The target was the delta subunit of the F1 sector of a bacterial ATP synthase, the enzyme that makes ATP from an ion gradient.

Target sequence: MTLAAQYAKALYESNAPEGARLKNLRETLRRRGHEKLLQQIYTEYKRLVEEEKRLQEYKKITPEKEQTRILLELYQKLVHTPSL

The binder was a 126-residue nanobody, numbered here sequentially rather than by an antibody convention.

Starting design: QVQLQESGGGLVQAGGSLRLSCAASGSFFLLYNFGWYRQAPGKEREFVAGIGAFDKTIYADSVKGRFTISRDNAKNTVYLQMNSLKPEDTAVYYCAVDEDFTSLEALRYGTAYLYWGQGTQVTVSS

Co-folded model of the target and the binder:
Amino acid sequence: MTLAAQYAKALYESNAPEGARLKNLRETLRRRGHEKLLQQIYTEYKRLVEEEKRLQEYKKITPEKEQTRILLELYQKLVHTPSL
Amino acid sequence: QVQLQESGGGLVQAGGSLRLSCAASGSFFLLYNFGWYRQAPGKEREFVAGIGAFDKTIYADSVKGRFTISRDNAKNTVYLQMNSLKPEDTAVYYCAVDEDFTSLEALRYGTAYLYWGQGTQVTVSS
């Protein structure tokens, strides 16, 4: 995974509000001297967003199978966390 | 602080088209929220269109379908393509930038702290 792709993934997966994520990205790029990666980060981020859109459309085609998969995944987490 | 310079204004007949440009300084251009605003004589400045990080866009209802905001990251330039122009579009058009990452919707509602360009006159004759 390229460094730009690592930045884009971190940005995409963050739970923080968008403004806070962008401010942190700007400050991190300044601190590390990675400003030149910004266009590549932008491109990689847009790719992640588009891939997620395609995944969501796939799930709409087979909603019953996806619902079953989610329920099985939750069940397996509950079985493997006995202190719940 | 990002510096802004508008260009592309002028006189155009109703039904015509015009493209405004807003050249911006700085290394983080594509992260910032940018807006186009306009002010007609005797009226308050009003929101026209906004573009944010990763090319998210919003428009005022009065221009939706006729105006398109875009940007060229290689040239650090934001554009406003104005089609199907009407006499009521006559105004000074301003480019503005939100460097505080407030939100794209903050441009619409005037809750962002903005830095402004000098403005460019657009005149639409009937």

The site on the target was helical, and mixed nonpolar and aromatic residues (Leu22, Leu25, Leu29, Leu38, Tyr42, Tyr45, Val49) with charged ones (Glu18, Lys23, Arg26, Arg30, Glu35, Lys46). All three of the nanobody's binding loops, CDR1 to CDR3, reached it. Every structure and every gain or loss described here was a computational estimate, not a measurement. Each variant was built from, and compared with, the best design so far, called the working design.

## Variant 1

F28D+F54I gave a large predicted loss. The binder's Phe28, in CDR1, had rested against target Arg26, Leu29, Arg30 and Glu35, and its Phe54, in CDR2, against Leu11, Leu22, Tyr42 and Tyr45. With both rings gone, no reliable pose emerged, and neither substitution could be blamed individually. The starting design was retained.

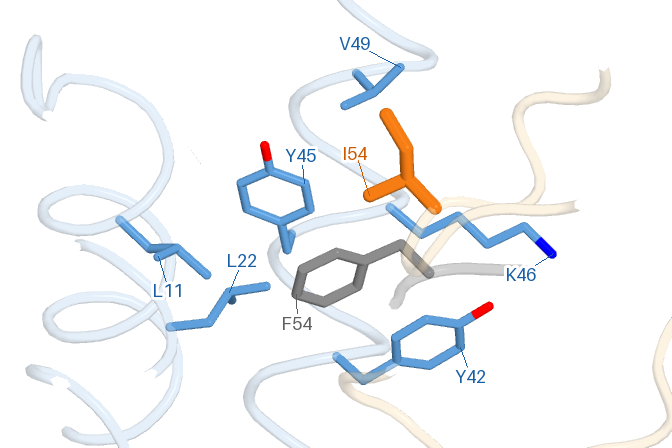
F54I is shown near target Leu11, Leu22, Tyr42 and Tyr45, with the old side chain gray, the new one orange and target residues blue. Dashes in these pictures mark polar contacts in a single prediction; the text counts only contacts that most of the models share.

## Variant 2

F28T made the nanobody much less likely to bind, by the model, and its placement became uncertain. Threonine, small and polar, probably could not cover target Leu29 and the long aliphatic stems of Arg26 and Arg30 as the ring had.

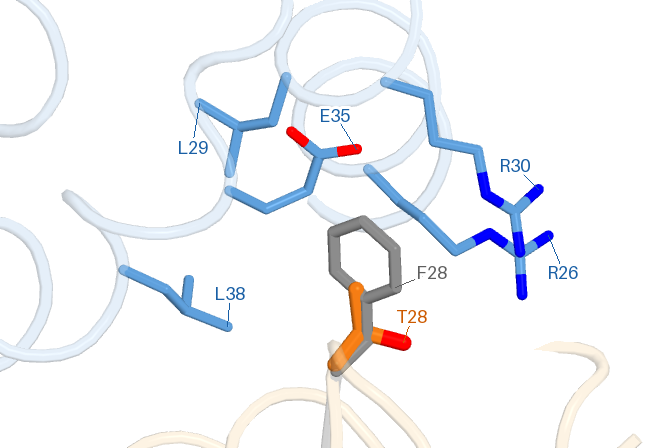
F28T is laid onto the earlier pose, beside target Arg26, Leu29, Arg30 and Glu35.

## Variant 3

D55G brought a steep predicted loss. The binder's Asp55, in CDR2, had formed a salt bridge with target Lys46 and hydrogen-bonded to Tyr42 through both backbone and side chain. Glycine removed the carboxylate and may have loosened the loop, and the complex could no longer be modelled with confidence.

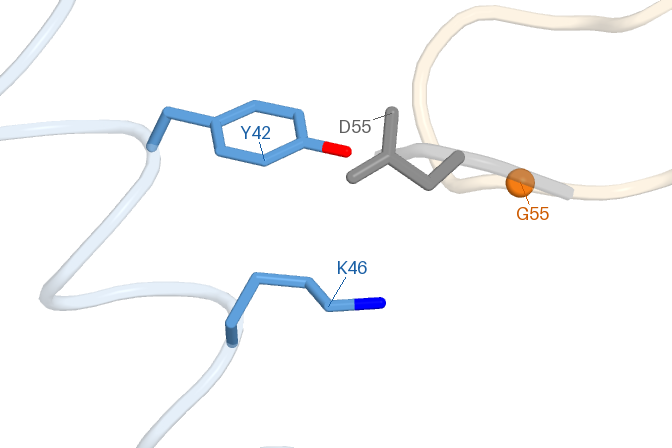
D55G appears with target Tyr42 and Lys46.

## Variant 4

L30I+A53I produced a large predicted gain and became the working design. In CDR1, Ile30 kept the leucine's contacts with target Leu38, Gln39 and Tyr42. In CDR2, Ala53 had touched only Leu22, whereas Ile53 also reached Tyr42 and Tyr45, plausibly filling a hydrophobic space. Nearby, the binder's Phe54 shifted from Leu11 and Leu22 toward Val49, and its Leu31 lost contact with Leu25. The new contacts pointed to position 53, although the paired change could not establish its share.

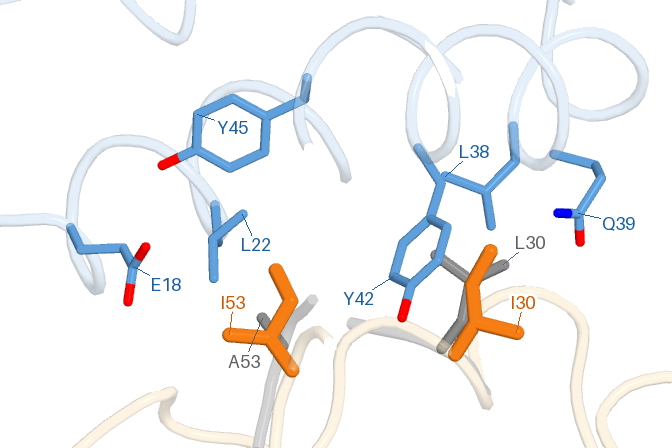
L30I+A53I is shown among target Leu22, Leu38, Gln39, Tyr42 and Tyr45.

## Variant 5

F101Y led to a large predicted loss. In CDR3, tyrosine lay against the same target residues as phenylalanine had: Gly19, Leu22, Lys23 and Arg26. The contacts therefore offered no explanation, though the added hydroxyl may have been costly to bury.

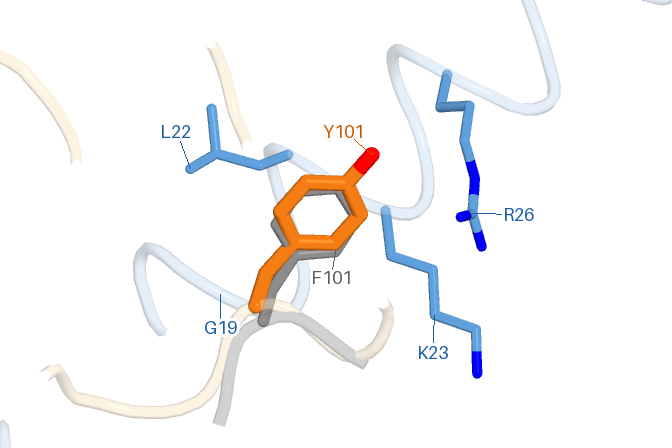
F101Y is shown by target Gly19, Leu22, Lys23 and Arg26, with the old binder laid onto the new pose.

## Variant 6

With D55F, binding was far less likely, by the model, and no dependable pose was found. The binder's Asp55 had by now only grazed target Tyr42, so lost contacts hardly explained this. Since glycine had also fared badly, aspartate may have mattered for the loop's shape or charge.

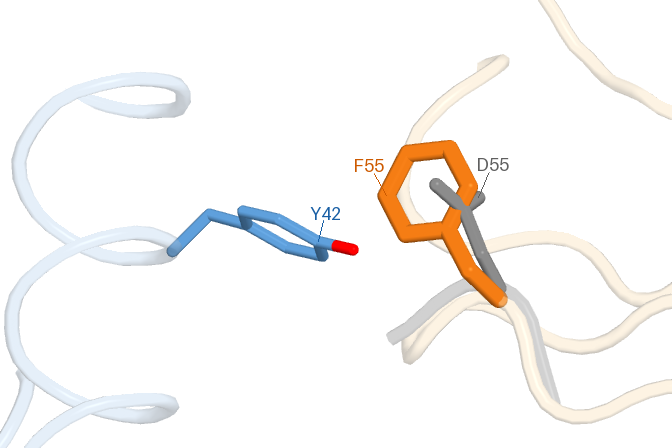
D55F is superimposed on the earlier pose, next to target Tyr42.

## Variant 7

Y32P+N33D caused a large predicted loss and left the binding mode unresolved. In CDR1, Tyr32 had hydrogen-bonded to target Arg26, while Asn33 had no consistent partner. Proline could not offer that side-chain bond and might have distorted the loop, but the added charge could also have contributed.

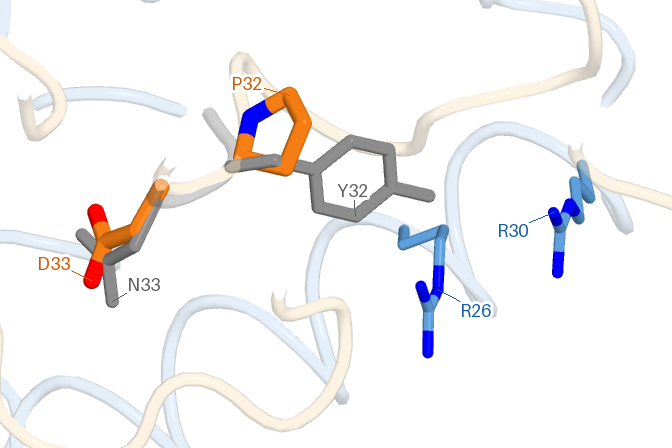
Y32P+N33D is placed on the earlier pose, near target Arg26 and Arg30.

## Variant 8

I53V resulted in a large predicted loss. Valine, just one carbon smaller, still touched target Leu22 but fell short of Tyr42 and Tyr45. The binder's Phe54 also lost its Val49 contact and its backbone hydrogen bond to Tyr42, and Ile30 parted from Gln39. Isoleucine's extra reach appeared to help seat the surrounding residues.

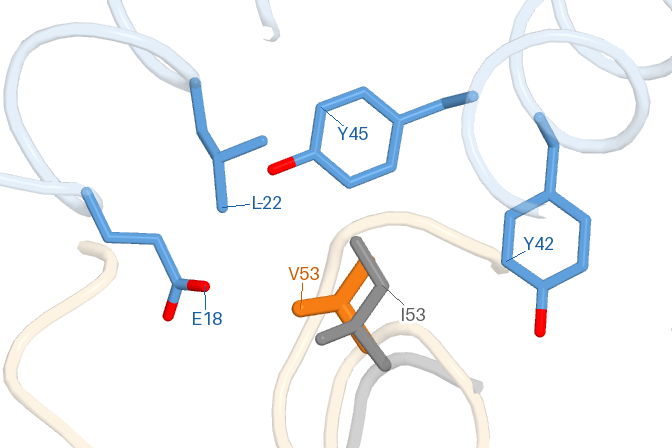
I53V is drawn with target Leu22, Tyr42 and Tyr45.

## Variant 9

F101I registered a predicted loss, clear but milder than the earlier ones. Isoleucine stayed against target Leu22 and Lys23 but gave up Gly19 and Arg26. The hydrogen bonds from binder Tyr32 to Arg26 and from Phe54 to Tyr42 disappeared, as did the Val49 contact. A branched chain seemed to cover this stretch of helix less fully than a flat ring.

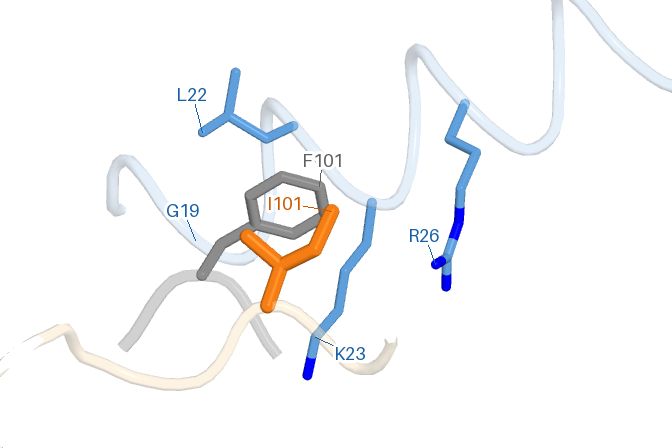
F101I is shown beside target Gly19, Leu22, Lys23 and Arg26.

## Variant 10

I53S left the nanobody much less likely to bind, by the model. Serine exchanged the nonpolar contacts with target Leu22, Tyr42 and Tyr45 for a hydrogen bond to Glu18. The binder's Asp55 gained a hydrogen bond to Tyr42 and its Lys56 a salt bridge to Glu18, while Phe54 lost Lys46, Val49 and its backbone bond. The new polar interactions apparently could not repay the lost packing.

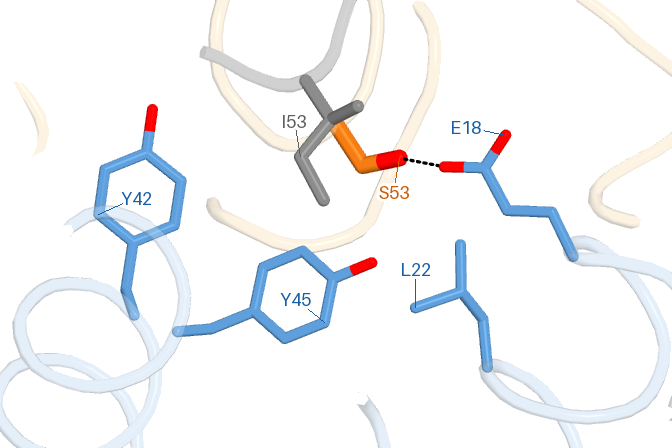
I53S appears with target Glu18, Leu22, Tyr42 and Tyr45.

## Variant 11

L31A+F101L incurred a heavy predicted loss, with no trustworthy pose. The binder's Leu31, in CDR1, had touched target Leu38, and Phe101 had spanned Gly19 to Arg26. Both substitutions reduced hydrophobic surface, but their effects could not be separated.

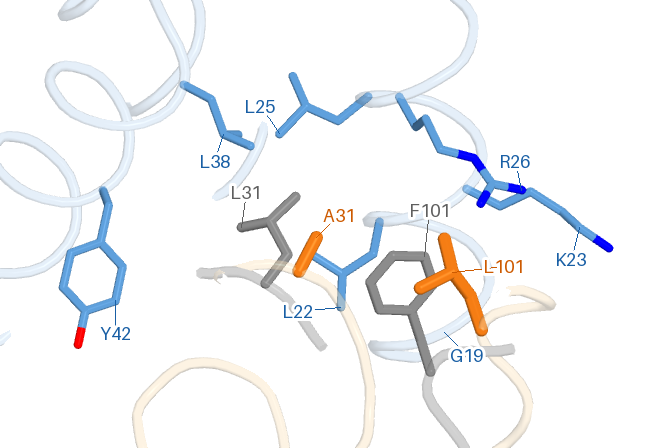
L31A+F101L is shown among target Gly19, Leu22, Lys23, Arg26 and Leu38.

## Variant 12

F54L yielded a predicted gain and was carried forward, joining L30I+A53I in the working design. Leucine preserved the contacts with target Tyr42, Tyr45, Lys46 and Val49, though not the backbone hydrogen bond to Tyr42. The binder's Leu31 regained Leu25 and its Lys56 formed a salt bridge with Glu18, while Ile30 lost Gln39. The smaller side chain may have let the loops settle more comfortably.

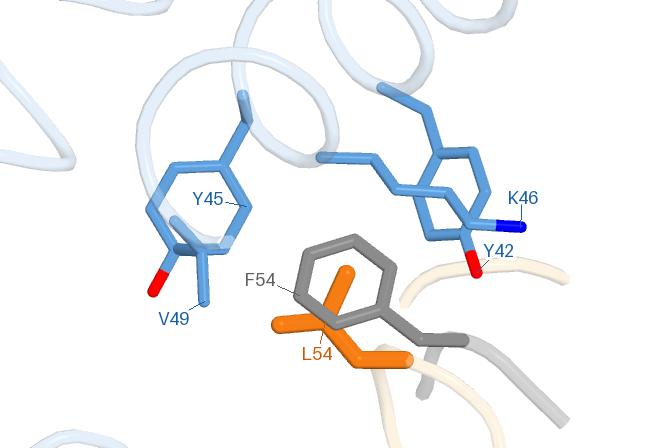
F54L is drawn against target Tyr42, Tyr45, Lys46 and Val49.

## Variant 13

Y32D came with a large predicted loss, and the nanobody could not be placed reliably. Its tyrosine had both lain against and hydrogen-bonded to target Arg26. Aspartate complemented the arginine's charge but presumably lacked the necessary reach and surface.

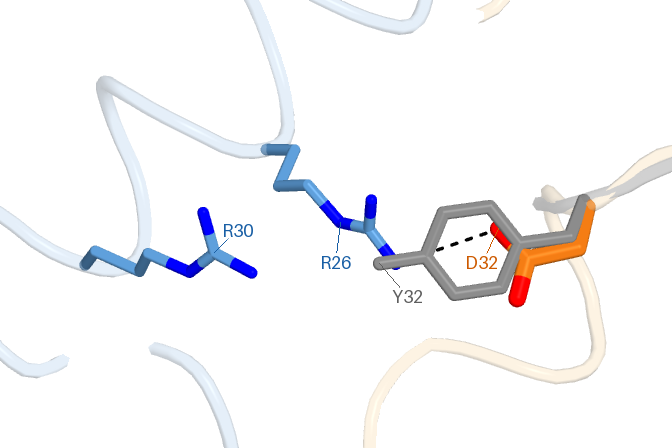
Y32D is shown near target Arg26 and Arg30.

## Variant 14

F101Y, now combined with Leu54, again gave a large predicted loss. The ring still met target Gly19, Leu22, Lys23 and Arg26. The binder's Ile53 picked up Glu18 and its Tyr32 no longer lay against Arg26, small shifts for such a drop. The repeat suggested that the hydroxyl itself was unwelcome.

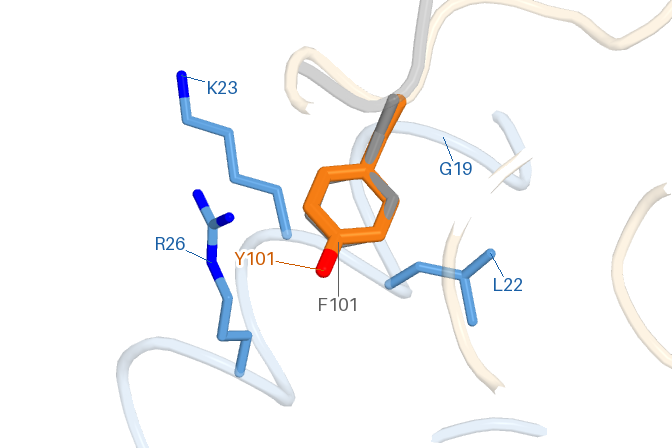
F101Y appears alongside target Gly19, Leu22, Lys23 and Arg26.

## Variant 15

F28L made binding far less likely, by the model. Leucine retained target Arg26 and Leu38 but lost Leu29, Arg30 and Glu35, and the binder's Tyr32 disengaged from Arg26. Hydrophobicity alone seemed insufficient without the breadth of the ring.

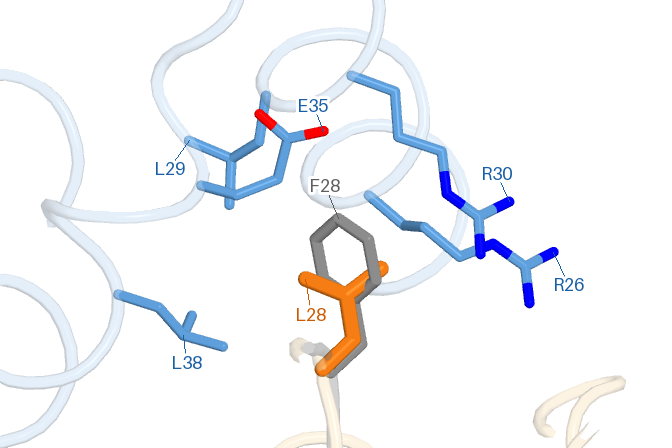
F28L is shown with target Arg26, Leu29, Arg30, Glu35 and Leu38.

## Variant 16

L31V carried a large predicted loss. The binder's leucine had reached target Leu25 and Leu38, whereas valine touched Leu22 instead, and neighboring Tyr32 stopped resting on Arg26. The shorter chain probably could not bridge Leu25 and Leu38.

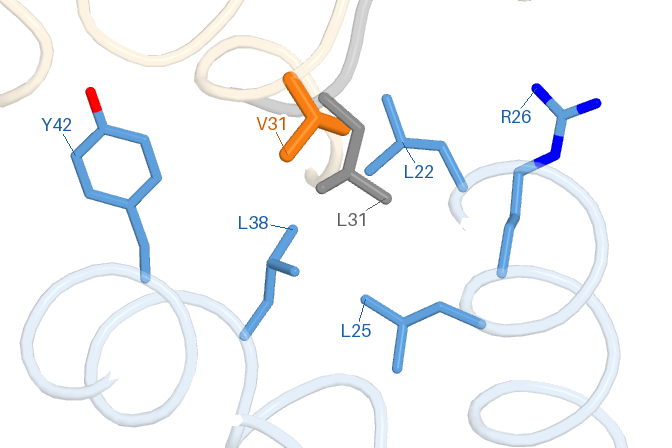
L31V is drawn among target Leu22, Leu25, Arg26 and Leu38.

## Variant 17

I53Y produced a sharp predicted loss. Tyrosine kept target Leu22, Tyr42 and Tyr45 and added Glu18, so missing contacts were not the explanation. Taken with the valine and serine variants, this suggested a space suited to isoleucine, for which tyrosine was too bulky or too polar.

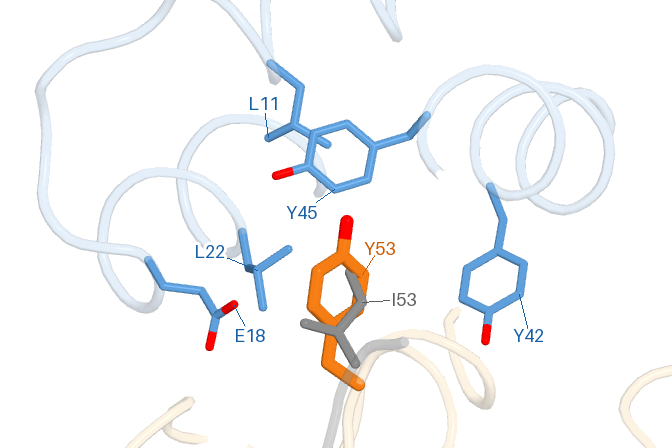
I53Y appears with target Glu18, Leu22, Tyr42 and Tyr45.

## Variant 18

For F28E, the predicted loss was large. Glutamate formed a salt bridge with target Arg26 but abandoned the ring's contacts with Leu29, Arg30, Glu35 and Leu38. The binder's Tyr32 also lost Arg26 and its Leu31 lost Leu25, although Ile30 regained Gln39. This patch seemed to favor a broad nonpolar face over a matching charge.

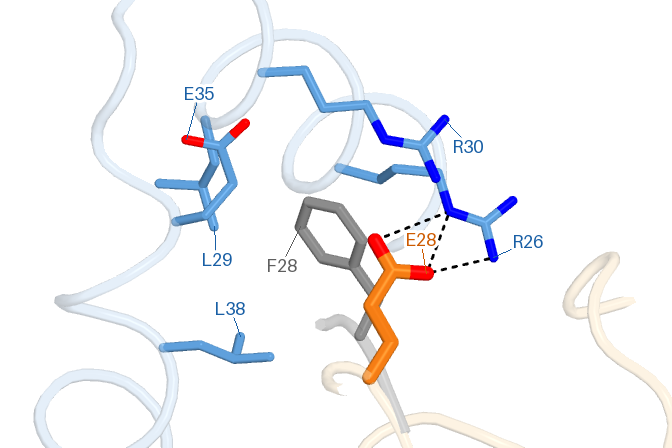
F28E is shown beside target Arg26, Leu29, Arg30, Glu35 and Leu38.

## Variant 19

I53A+F101G rendered the nanobody much less likely to bind, by the model, and no credible pose remained. Together the substitutions removed most of the side-chain bulk that had met target Leu22 and its surroundings, from Gly19 and Arg26 to Tyr42 and Tyr45. Their separate costs were unknown.

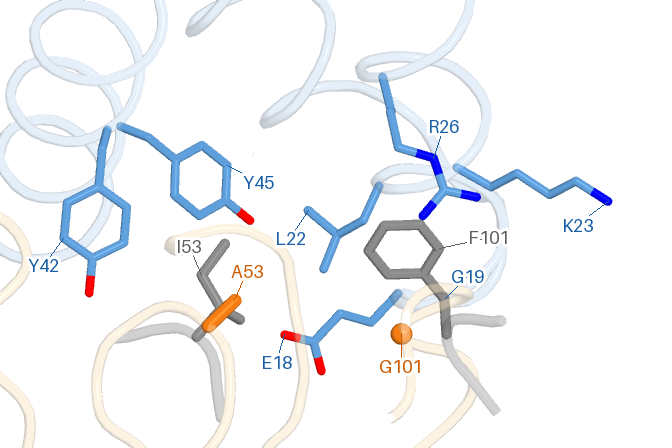
I53A+F101G is shown among target Gly19, Leu22, Arg26, Tyr42 and Tyr45.

## The design and the site

The best design was variant 12, carrying L30I+A53I+F54L. It had a confidently modelled interface and a large predicted gain over the start.

Final sequence: QVQLQESGGGLVQAGGSLRLSCAASGSFFILYNFGWYRQAPGKEREFVAGIGILDKTIYADSVKGRFTISRDNAKNTVYLQMNSLKPEDTAVYYCAVDEDFTSLEALRYGTAYLYWGQGTQVTVSS

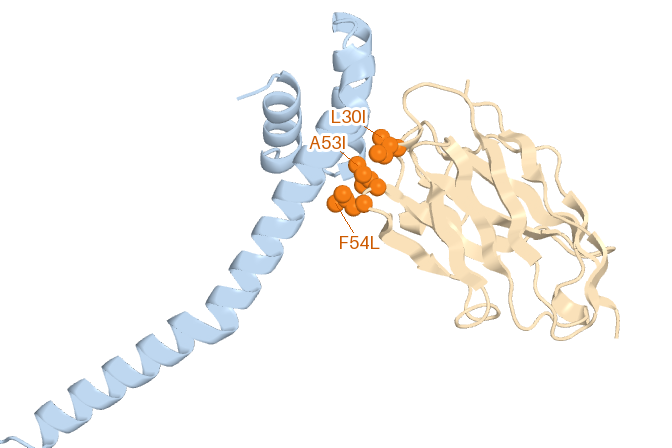
The whole final complex is shown with the target pale blue, the binder pale orange and the side chains that differ from the start as orange spheres.

The predictions favored closely fitted hydrophobic side chains, even beside charged target residues. At binder positions 28 and 101 they preferred phenylalanine, the first covering target Arg26, Leu29, Arg30, Glu35 and Leu38, the second Gly19, Leu22, Lys23 and Arg26. Aliphatic residues covered the rest: Ile30 at Leu38 and Tyr42, Leu31 at Leu25 and Leu38, Ile53 at Leu22, Tyr42 and Tyr45, and Leu54 extending toward Lys46 and Val49.

Polar contacts complemented this packing. The binder's Tyr32 and the backbone of its Glu99 hydrogen-bonded to target Arg26, and its Lys56 paired with Glu18, although positions 56 and 99 were never varied. Tyr32 and Asp55 were both preferred to the replacements tried. The predictions argued against shortening the side chains at 28, 31, 53 or 101, placing tyrosine at 53 or 101, and trading nonpolar coverage for a new hydrogen bond or salt bridge.